The target is a DUF3263 domain-containing protein from Brevibacterium.

Target sequence: MDDLGRRILKLEHQYPKYGGPKDHQIRERFGVSATTYFQILNTLIDDPEAAWEDPSLVNRLRRLREATI

Starting minibinder sequence: SPSKSREERLAEALRILDTLSKEDLLEIIRELKKGPFSAHERQVERIARKADRSSAEELKEALRDLARAVAKSSAVGLLFLAGAFRDAAARR

The two are predicted to dock like this:
Amino acid sequence: MDDLGRRILKLEHQYPKYGGPKDHQIRERFGVSATTYFQILNTLIDDPEAAWEDPSLVNRLRRLREATI
Amino acid sequence: SPSKSREERLAEALRILDTLSKEDLLEIIRELKKGPFSAHERQVERIARKADRSSAEELKEALRDLARAVAKSSAVGLLFLAGAFRDAAARR
């Protein structure tokens, strides 16, 4: 997994909950909207390398995505 | 639904880029300096240095070159660059 994917997972560890502080960090670190960031996150957590890198975080994020059905 | 290929994501990003005004392009370039493009820092810096003096068409061509380079080196980087283009288009 490249450095950018690791940076995304790092932000998810530091700011696990939705809210203004996380949205601010997303803009500051990645230069994109929260909506765009979460689209990228949803794509990243389907990558097997992300699951290998941090399986507990990835499993939690996958479960959160499924619960929004 | 099946994942989009890197080539499909690039093509989508380039289509959106083509719709943007110079003001949109300048905002993207300002945000790219914050962005996650460490492997392309020199290219981003060259674009940023010339941006205010460049025409919209020159900026689009420079950003197309960047998008192609990012697509070759980083799938996640392409997602961020495409996202930056979409964010700019949505603000209009």

All structures and changes in binding described here come from a model's prediction for each variant and have not been measured.

## Step 1: A82->F

The model says A82->F weakens the interface with the target. A82, in binder helix 5, has no stable target contact, and with phenylalanine there the binder cannot be placed reliably. The ring may crowd the binder's own packing, though the contacts do not show a cause. The starting design remains the incumbent, the design on which the next swap is made.

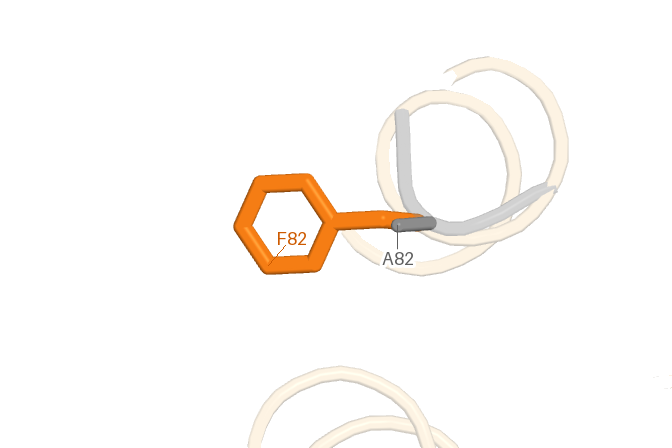
Close-up of A82->F, with the old side chain gray and the new one orange; target residues, blue in the close-ups, are too distant to appear here. Dashes in these pictures mark polar contacts in a single prediction; the discussion ignores those that don't recur across predictions.

## Step 2: G77->S

After G77->S, the predicted affinity is about the same. G77 in helix 5 only grazes target L4, and serine finds no lasting partner. Elsewhere, binder R91 is no longer near the like charge of target R27, with no evident benefit. The swap is not kept.

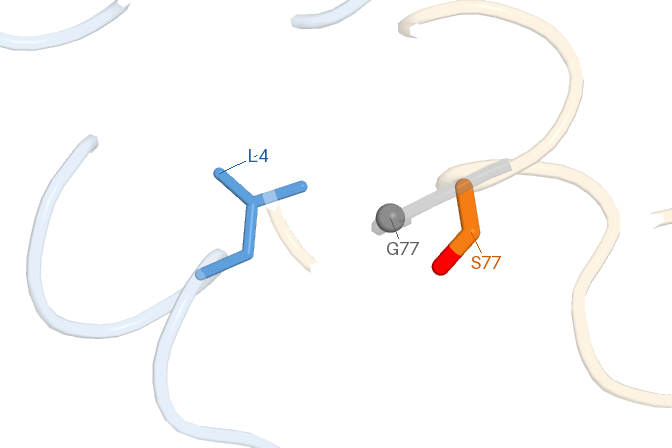
G77->S with target L4.

## Step 3: R91->W

With R91->W in place, the target is predicted to be engaged about as well as by the incumbent. The swap removes a positive charge in helix 5 that lies near target R27, and tryptophan makes no persistent contact. Any repulsion between the arginines seems to cost little, and R91 stays.

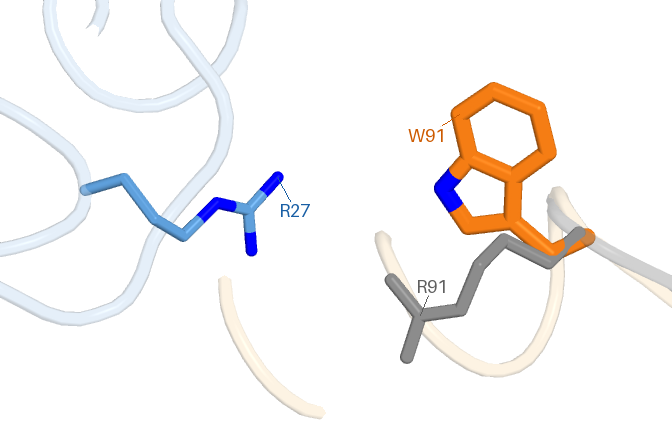
R91->W with target R27.

## Step 4: F80->K/R91->P

The binder bearing F80->K/R91->P falls far short of the incumbent in the model. F80 in helix 5 normally rests against a hydrophobic patch of target L4, I8, F30, V32 and I40, whereas the variant has no dependable bound structure. Burying lysine there would be costly, and proline could disturb the helix end, but the effects are not separated. Neither swap is kept.

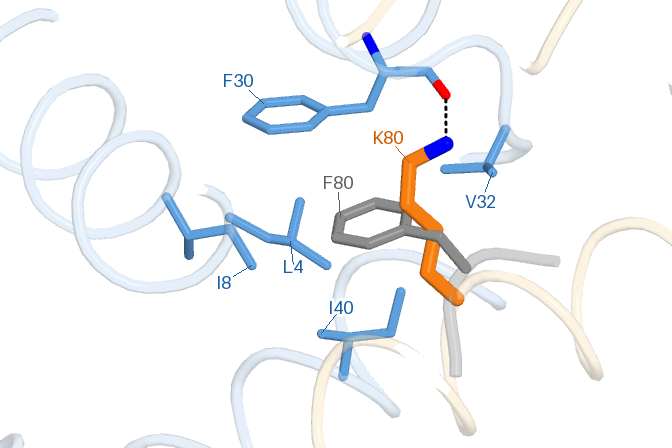
F80->K with target L4, I8, F30, V32 and I40.

## Step 5: R9->P

Relative to the incumbent, R9->P makes the predicted interaction neither stronger nor weaker. Neither residue at this helix 1 position holds a contact with the target. Proline usually disrupts helices, so the tolerance may reflect a site near the binder's N-terminus that contributes little to the interface. R9 is retained.

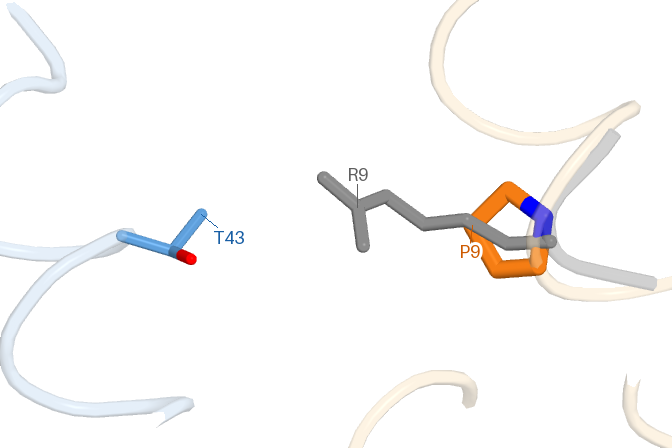
R9->P with target T43.

## Step 6: L79->F/D87->L

The model says L79->F/D87->L greatly weakens the interface. In helix 5 of the incumbent, L79 lies against target I40 and T43, while D87 hydrogen-bonds to the backbone of target S33 and the side chains of S33 and T36. Leucine cannot supply those bonds, and phenylalanine changes the shape of the packing surface. The variant cannot be positioned with confidence, either swap could be responsible, and both are dropped.

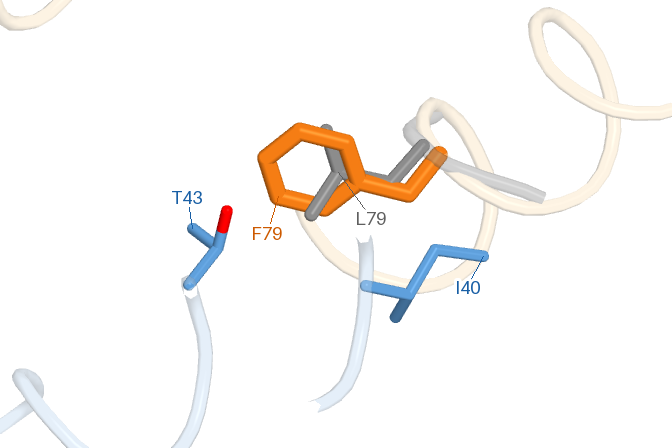
L79->F with target I40 and T43, the variant superimposed on the earlier design's pose.

## Step 7: L79->F

After L79->F alone, the predicted affinity is much lower. Again no reliable complex emerges, so this swap suffices for a large loss and the cost of D87->L remains unknown. The surface at target I40 and T43 probably accommodates leucine more readily than a larger, rigid ring. L79 stays.

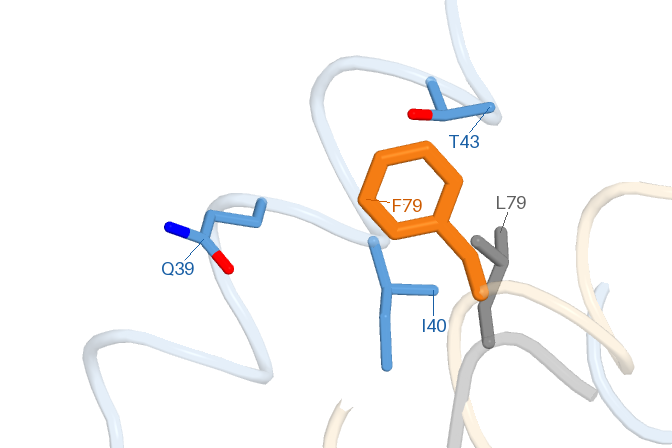
L79->F with target Q39, I40 and T43.

## Step 8: V76->I

With V76->I in place, the model has the target engaged better than by the incumbent. Both side chains at this helix 5 position sit against target L4. The extra carbon of isoleucine may improve the hydrophobic fit, although no new partner accounts for the gain. This variant becomes the incumbent.

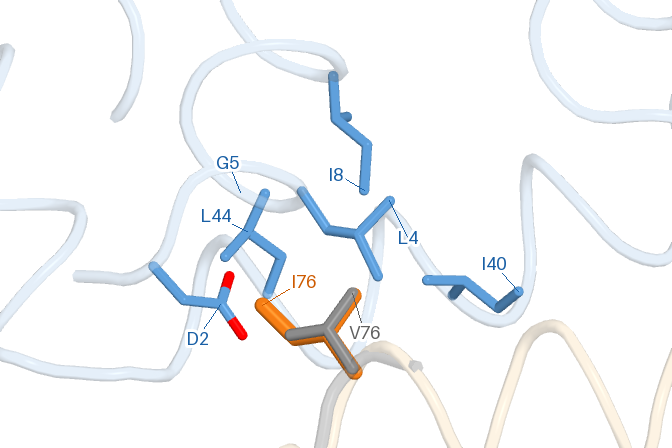
V76->I with target D2, L4, G5, I8, I40 and L44.

## Step 9: K34->I/F80->L

The binder bearing K34->I/F80->L is predicted to perform like the incumbent. K34 in helix 2 skims target E28 and R29, and isoleucine brushes these and R27. L80 keeps the packing with target F30, V32 and I40 but loses I8, while binder I76 gains target I40. Leucine thus appears able to cover much of the patch, at least in this pairing. Neither swap is carried forward.

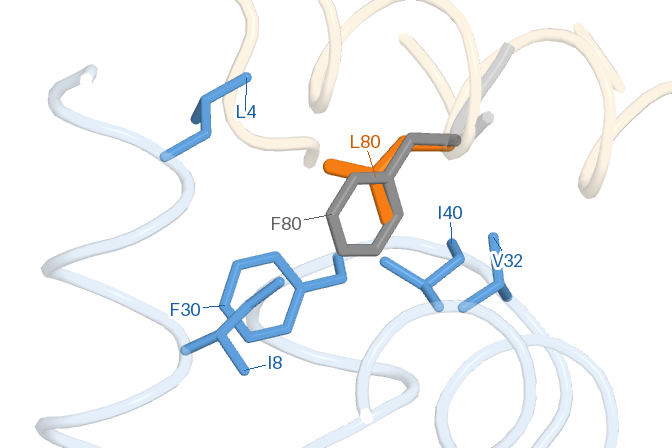
F80->L with target L4, I8, F30, V32 and I40.

## Step 10: A84->V/D87->T

Relative to the incumbent, A84->V/D87->T makes the computed interaction far weaker. Before these helix 5 swaps, A84 lightly touches target V32 and D87 bonds to target S33 and T36; afterwards the binder's placement is uncertain. Threonine lacks the carboxylate, and both new residues are beta-branched, which helices tend to disfavor. The loss cannot be assigned to either alone, and the incumbent stands.

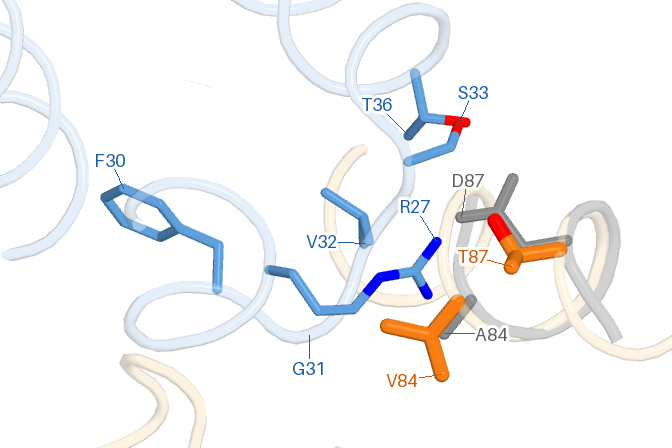
A84->V/D87->T superimposed on the earlier design's pose, with target R27, F30, G31, V32, S33 and T36.

## Step 11: E31->N/A84->M

The model says E31->N/A84->M strengthens the interface. Where binder A84 only just reaches target V32, M84 packs against both G31 and V32. In helix 2, binder N31 touches target G31 more lightly than E31 does, and binder R91 is no longer close to target R27. The long, flexible methionine plausibly fills space that alanine leaves open, but its share of the gain is not isolated. Both swaps enter the incumbent.

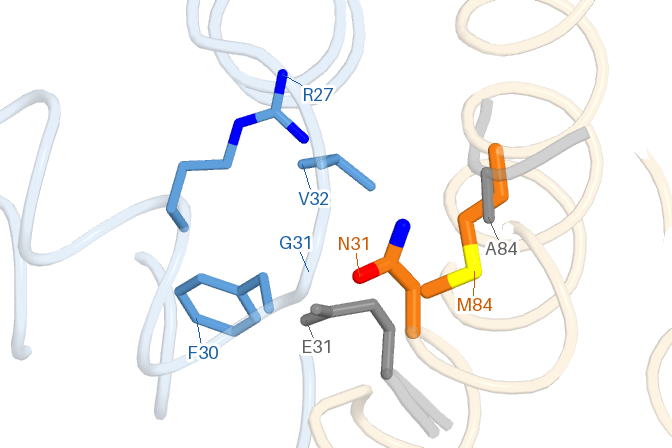
E31->N/A84->M with target R27, F30, G31 and V32.

## Step 12: G83->S

After G83->S, the expected affinity is much lower. G83 in helix 5 makes only glancing contact with target T36, and serine presses against it. Meanwhile binder M84 loses target G31 and V32, and binder D87 loses its bond to the backbone of target S33. Even a small side chain here seems to hold the helix away from the target loop. G83 is retained.

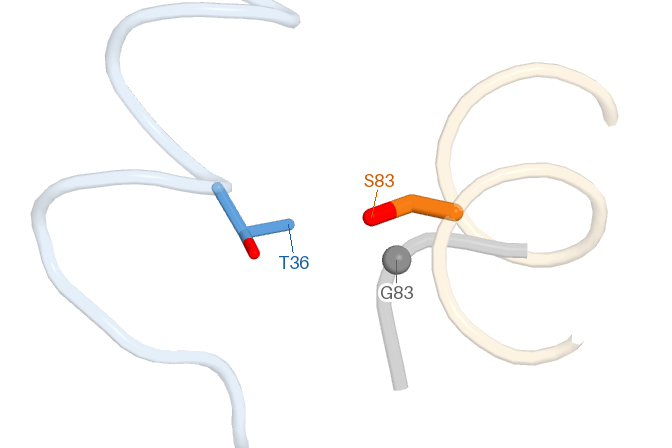
G83->S with target T36.

## Step 13: K34->P/D87->E

With K34->P/D87->E in place, predicted engagement of the target matches the incumbent's. Proline gives up the faint contacts of K34 with target R27 through G31. E87 preserves the hydrogen bonds to target S33 and T36, including the backbone bond, but no longer packs against S33, and binder M84 loses target G31. A longer acidic side chain apparently serves much the same role as aspartate. The incumbent is unchanged.

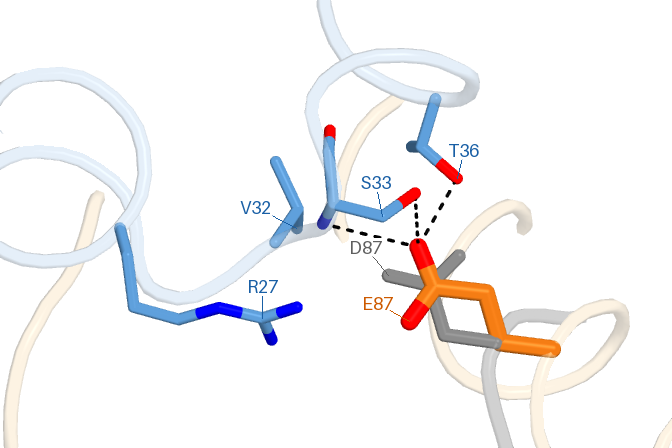
D87->E with target R27, V32, S33 and T36.

## Step 14: D87->N

The binder bearing D87->N underperforms the incumbent by a wide margin in the prediction. Asparagine is about the size of aspartate, yet it loses the hydrogen bonds and merely grazes target S33 and T36. Together with the tolerance of glutamate, this suggests that the site needs a carboxylate, whose oxygens can both accept bonds from the target's hydroxyls and backbone amide. D87 stays.

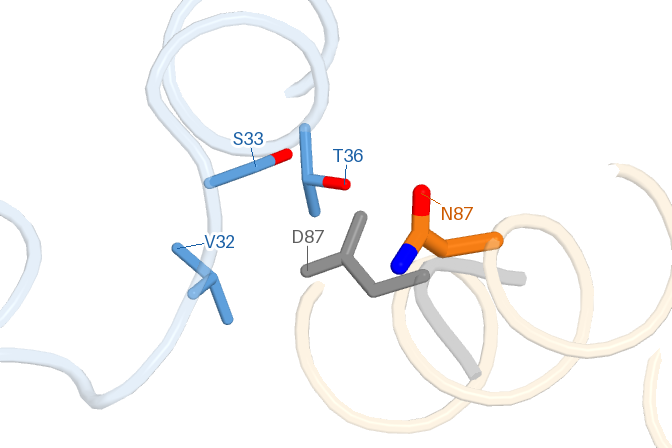
D87->N with target V32, S33 and T36.

## Step 15: S74->T

Relative to the incumbent, S74->T leaves the modelled interaction about as strong. Both residues offer a hydroxyl from this binder loop, and both hydrogen-bond to target D2. Elsewhere, the backbone of binder G35 gains a bond to target R7, while binder P36 loses its packing with target L4. The swap is not kept.

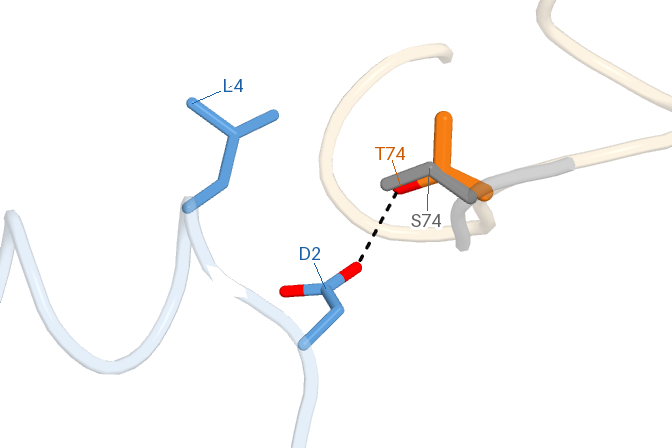
S74->T with target D2 and L4.

## Step 16: I76->V

The model says I76->V leaves the strength of the interface essentially intact. The binder shifts, and V76 meets target L44 instead of L4. Binder K34 gains a backbone bond to target R7 and packing with F30, while binder P36, S74 and F80 lose target F30, D2 and I8, respectively. The rearrangement may compensate for the smaller side chain, so the advantage of isoleucine in step 8 seems to depend on context. I76 remains in the incumbent.

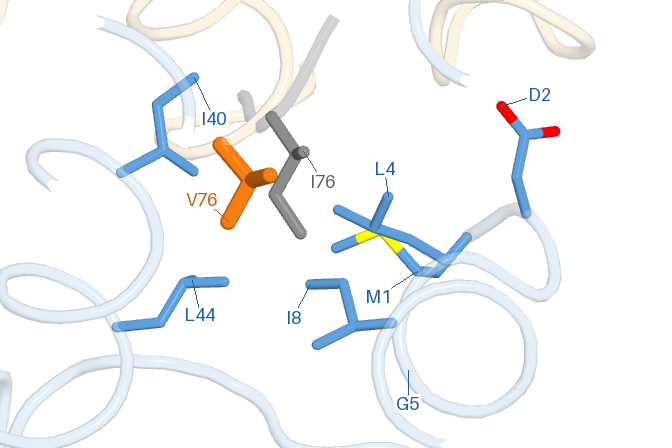
I76->V with target M1, D2, L4, G5, I8, I40 and L44.

## Step 17: M84->E

After M84->E, the predicted affinity drops sharply. Methionine lies against target G31 and V32, whereas the glutamate variant yields no trustworthy bound arrangement. A charged group probably suits this largely nonpolar contact poorly, since it would shed water without gaining an opposite charge as a partner. M84 is retained.

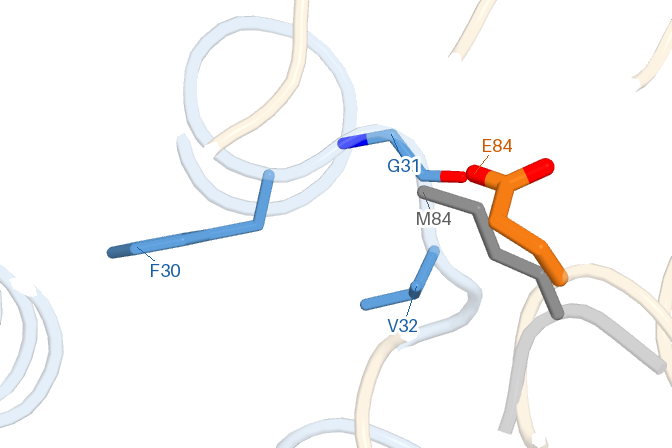
M84->E with target F30, G31 and V32.

## Step 18: P36->A

With P36->A in place, the target is predicted to be engaged better than by the incumbent. In this binder loop, proline contacts target L4 and F30, and alanine keeps only F30. However, binder K34 gains a hydrogen bond to the backbone of target R27 and packing with E28, and the backbone of binder G35 bonds to target R7. Removing the proline ring may let the loop settle more favorably against the target. The swap is carried forward.

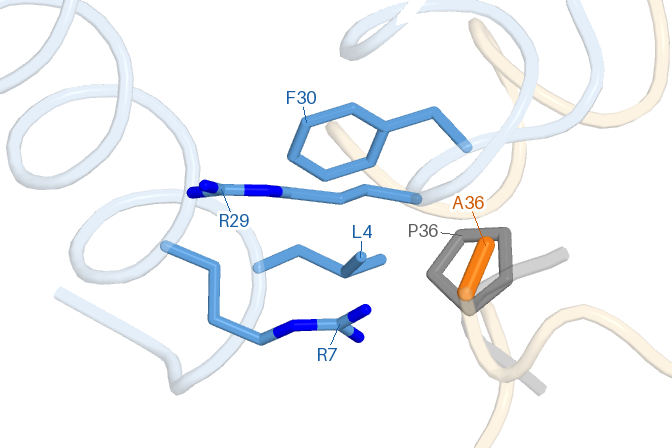
P36->A with target L4, R7, R29 and F30.

## Step 19: S74->H/F80->V

The binder bearing S74->H/F80->V underperforms the incumbent in the model. H74 keeps the hydrogen bond to target D2 and also packs against it. V80 retains only target I40, losing L4, I8, F30 and V32; binder M84 also loses target V32, while binder I76 gains target L44. Valine is probably too short to span the patch, although a cost from histidine cannot be excluded. Neither swap is kept.

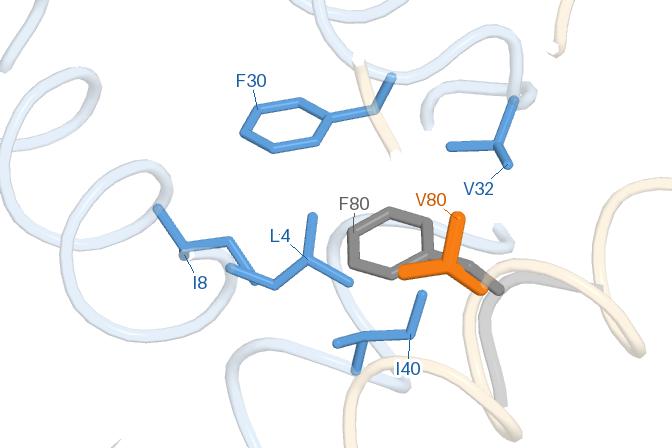
F80->V with target L4, I8, F30, V32 and I40.

## Final design and target preferences

The best design overall is the incumbent from step 18. It carries E31->N/P36->A/V76->I/A84->M and has a confidently predicted interface that ranks far above that of the starting design.

Final sequence: SPSKSREERLAEALRILDTLSKEDLLEIIRNLKKGAFSAHERQVERIARKADRSSAEELKEALRDLARAVAKSSAIGLLFLAGMFRDAAARR

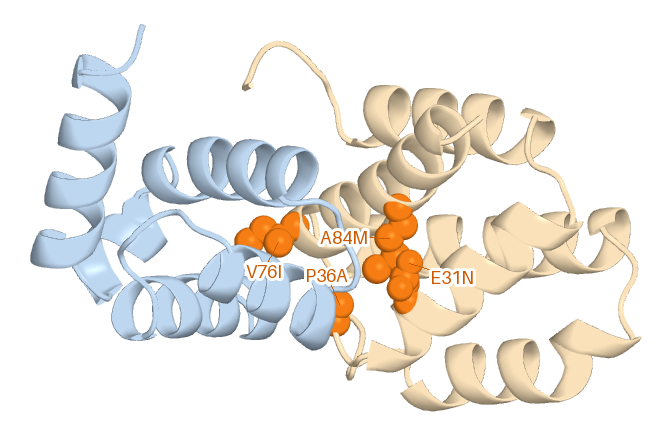
The whole final complex, with the target pale blue, the binder pale orange and the side chains that differ from the start shown as orange spheres.

The predictions favor a binder whose helix 5 presents nonpolar side chains sized to the target's hydrophobic surface. Binder F80 spans target L4, I8, F30, V32 and I40. In paired swaps, leucine is tolerated there, while variants with valine or lysine fare worse. Binder position 79 favors leucine over phenylalanine against target I40 and T43, and isoleucine at 76, beside target L4, matches or exceeds valine. At binder position 84, methionine suits target V32 and glutamate does not.

The clearest polar preference is for a carboxylate at binder position 87, bonded to target S33 and T36, with glycine at binder position 83 apparently allowing the close approach. Serine or threonine at binder position 74 can bond to target D2. Alanine is favored over proline at binder position 36, where it accompanies hydrogen bonds from K34 and G35 to target R27 and R7, respectively. The swaps tolerated at binder positions 9, 34, 77 and 91 bring no predicted gain.

On the binder, the predictions argue against added bulk at 79, 82 or 83, a short side chain at 80, charge at the nonpolar contacts of 80 and 84, and loss of the acidic group at 87.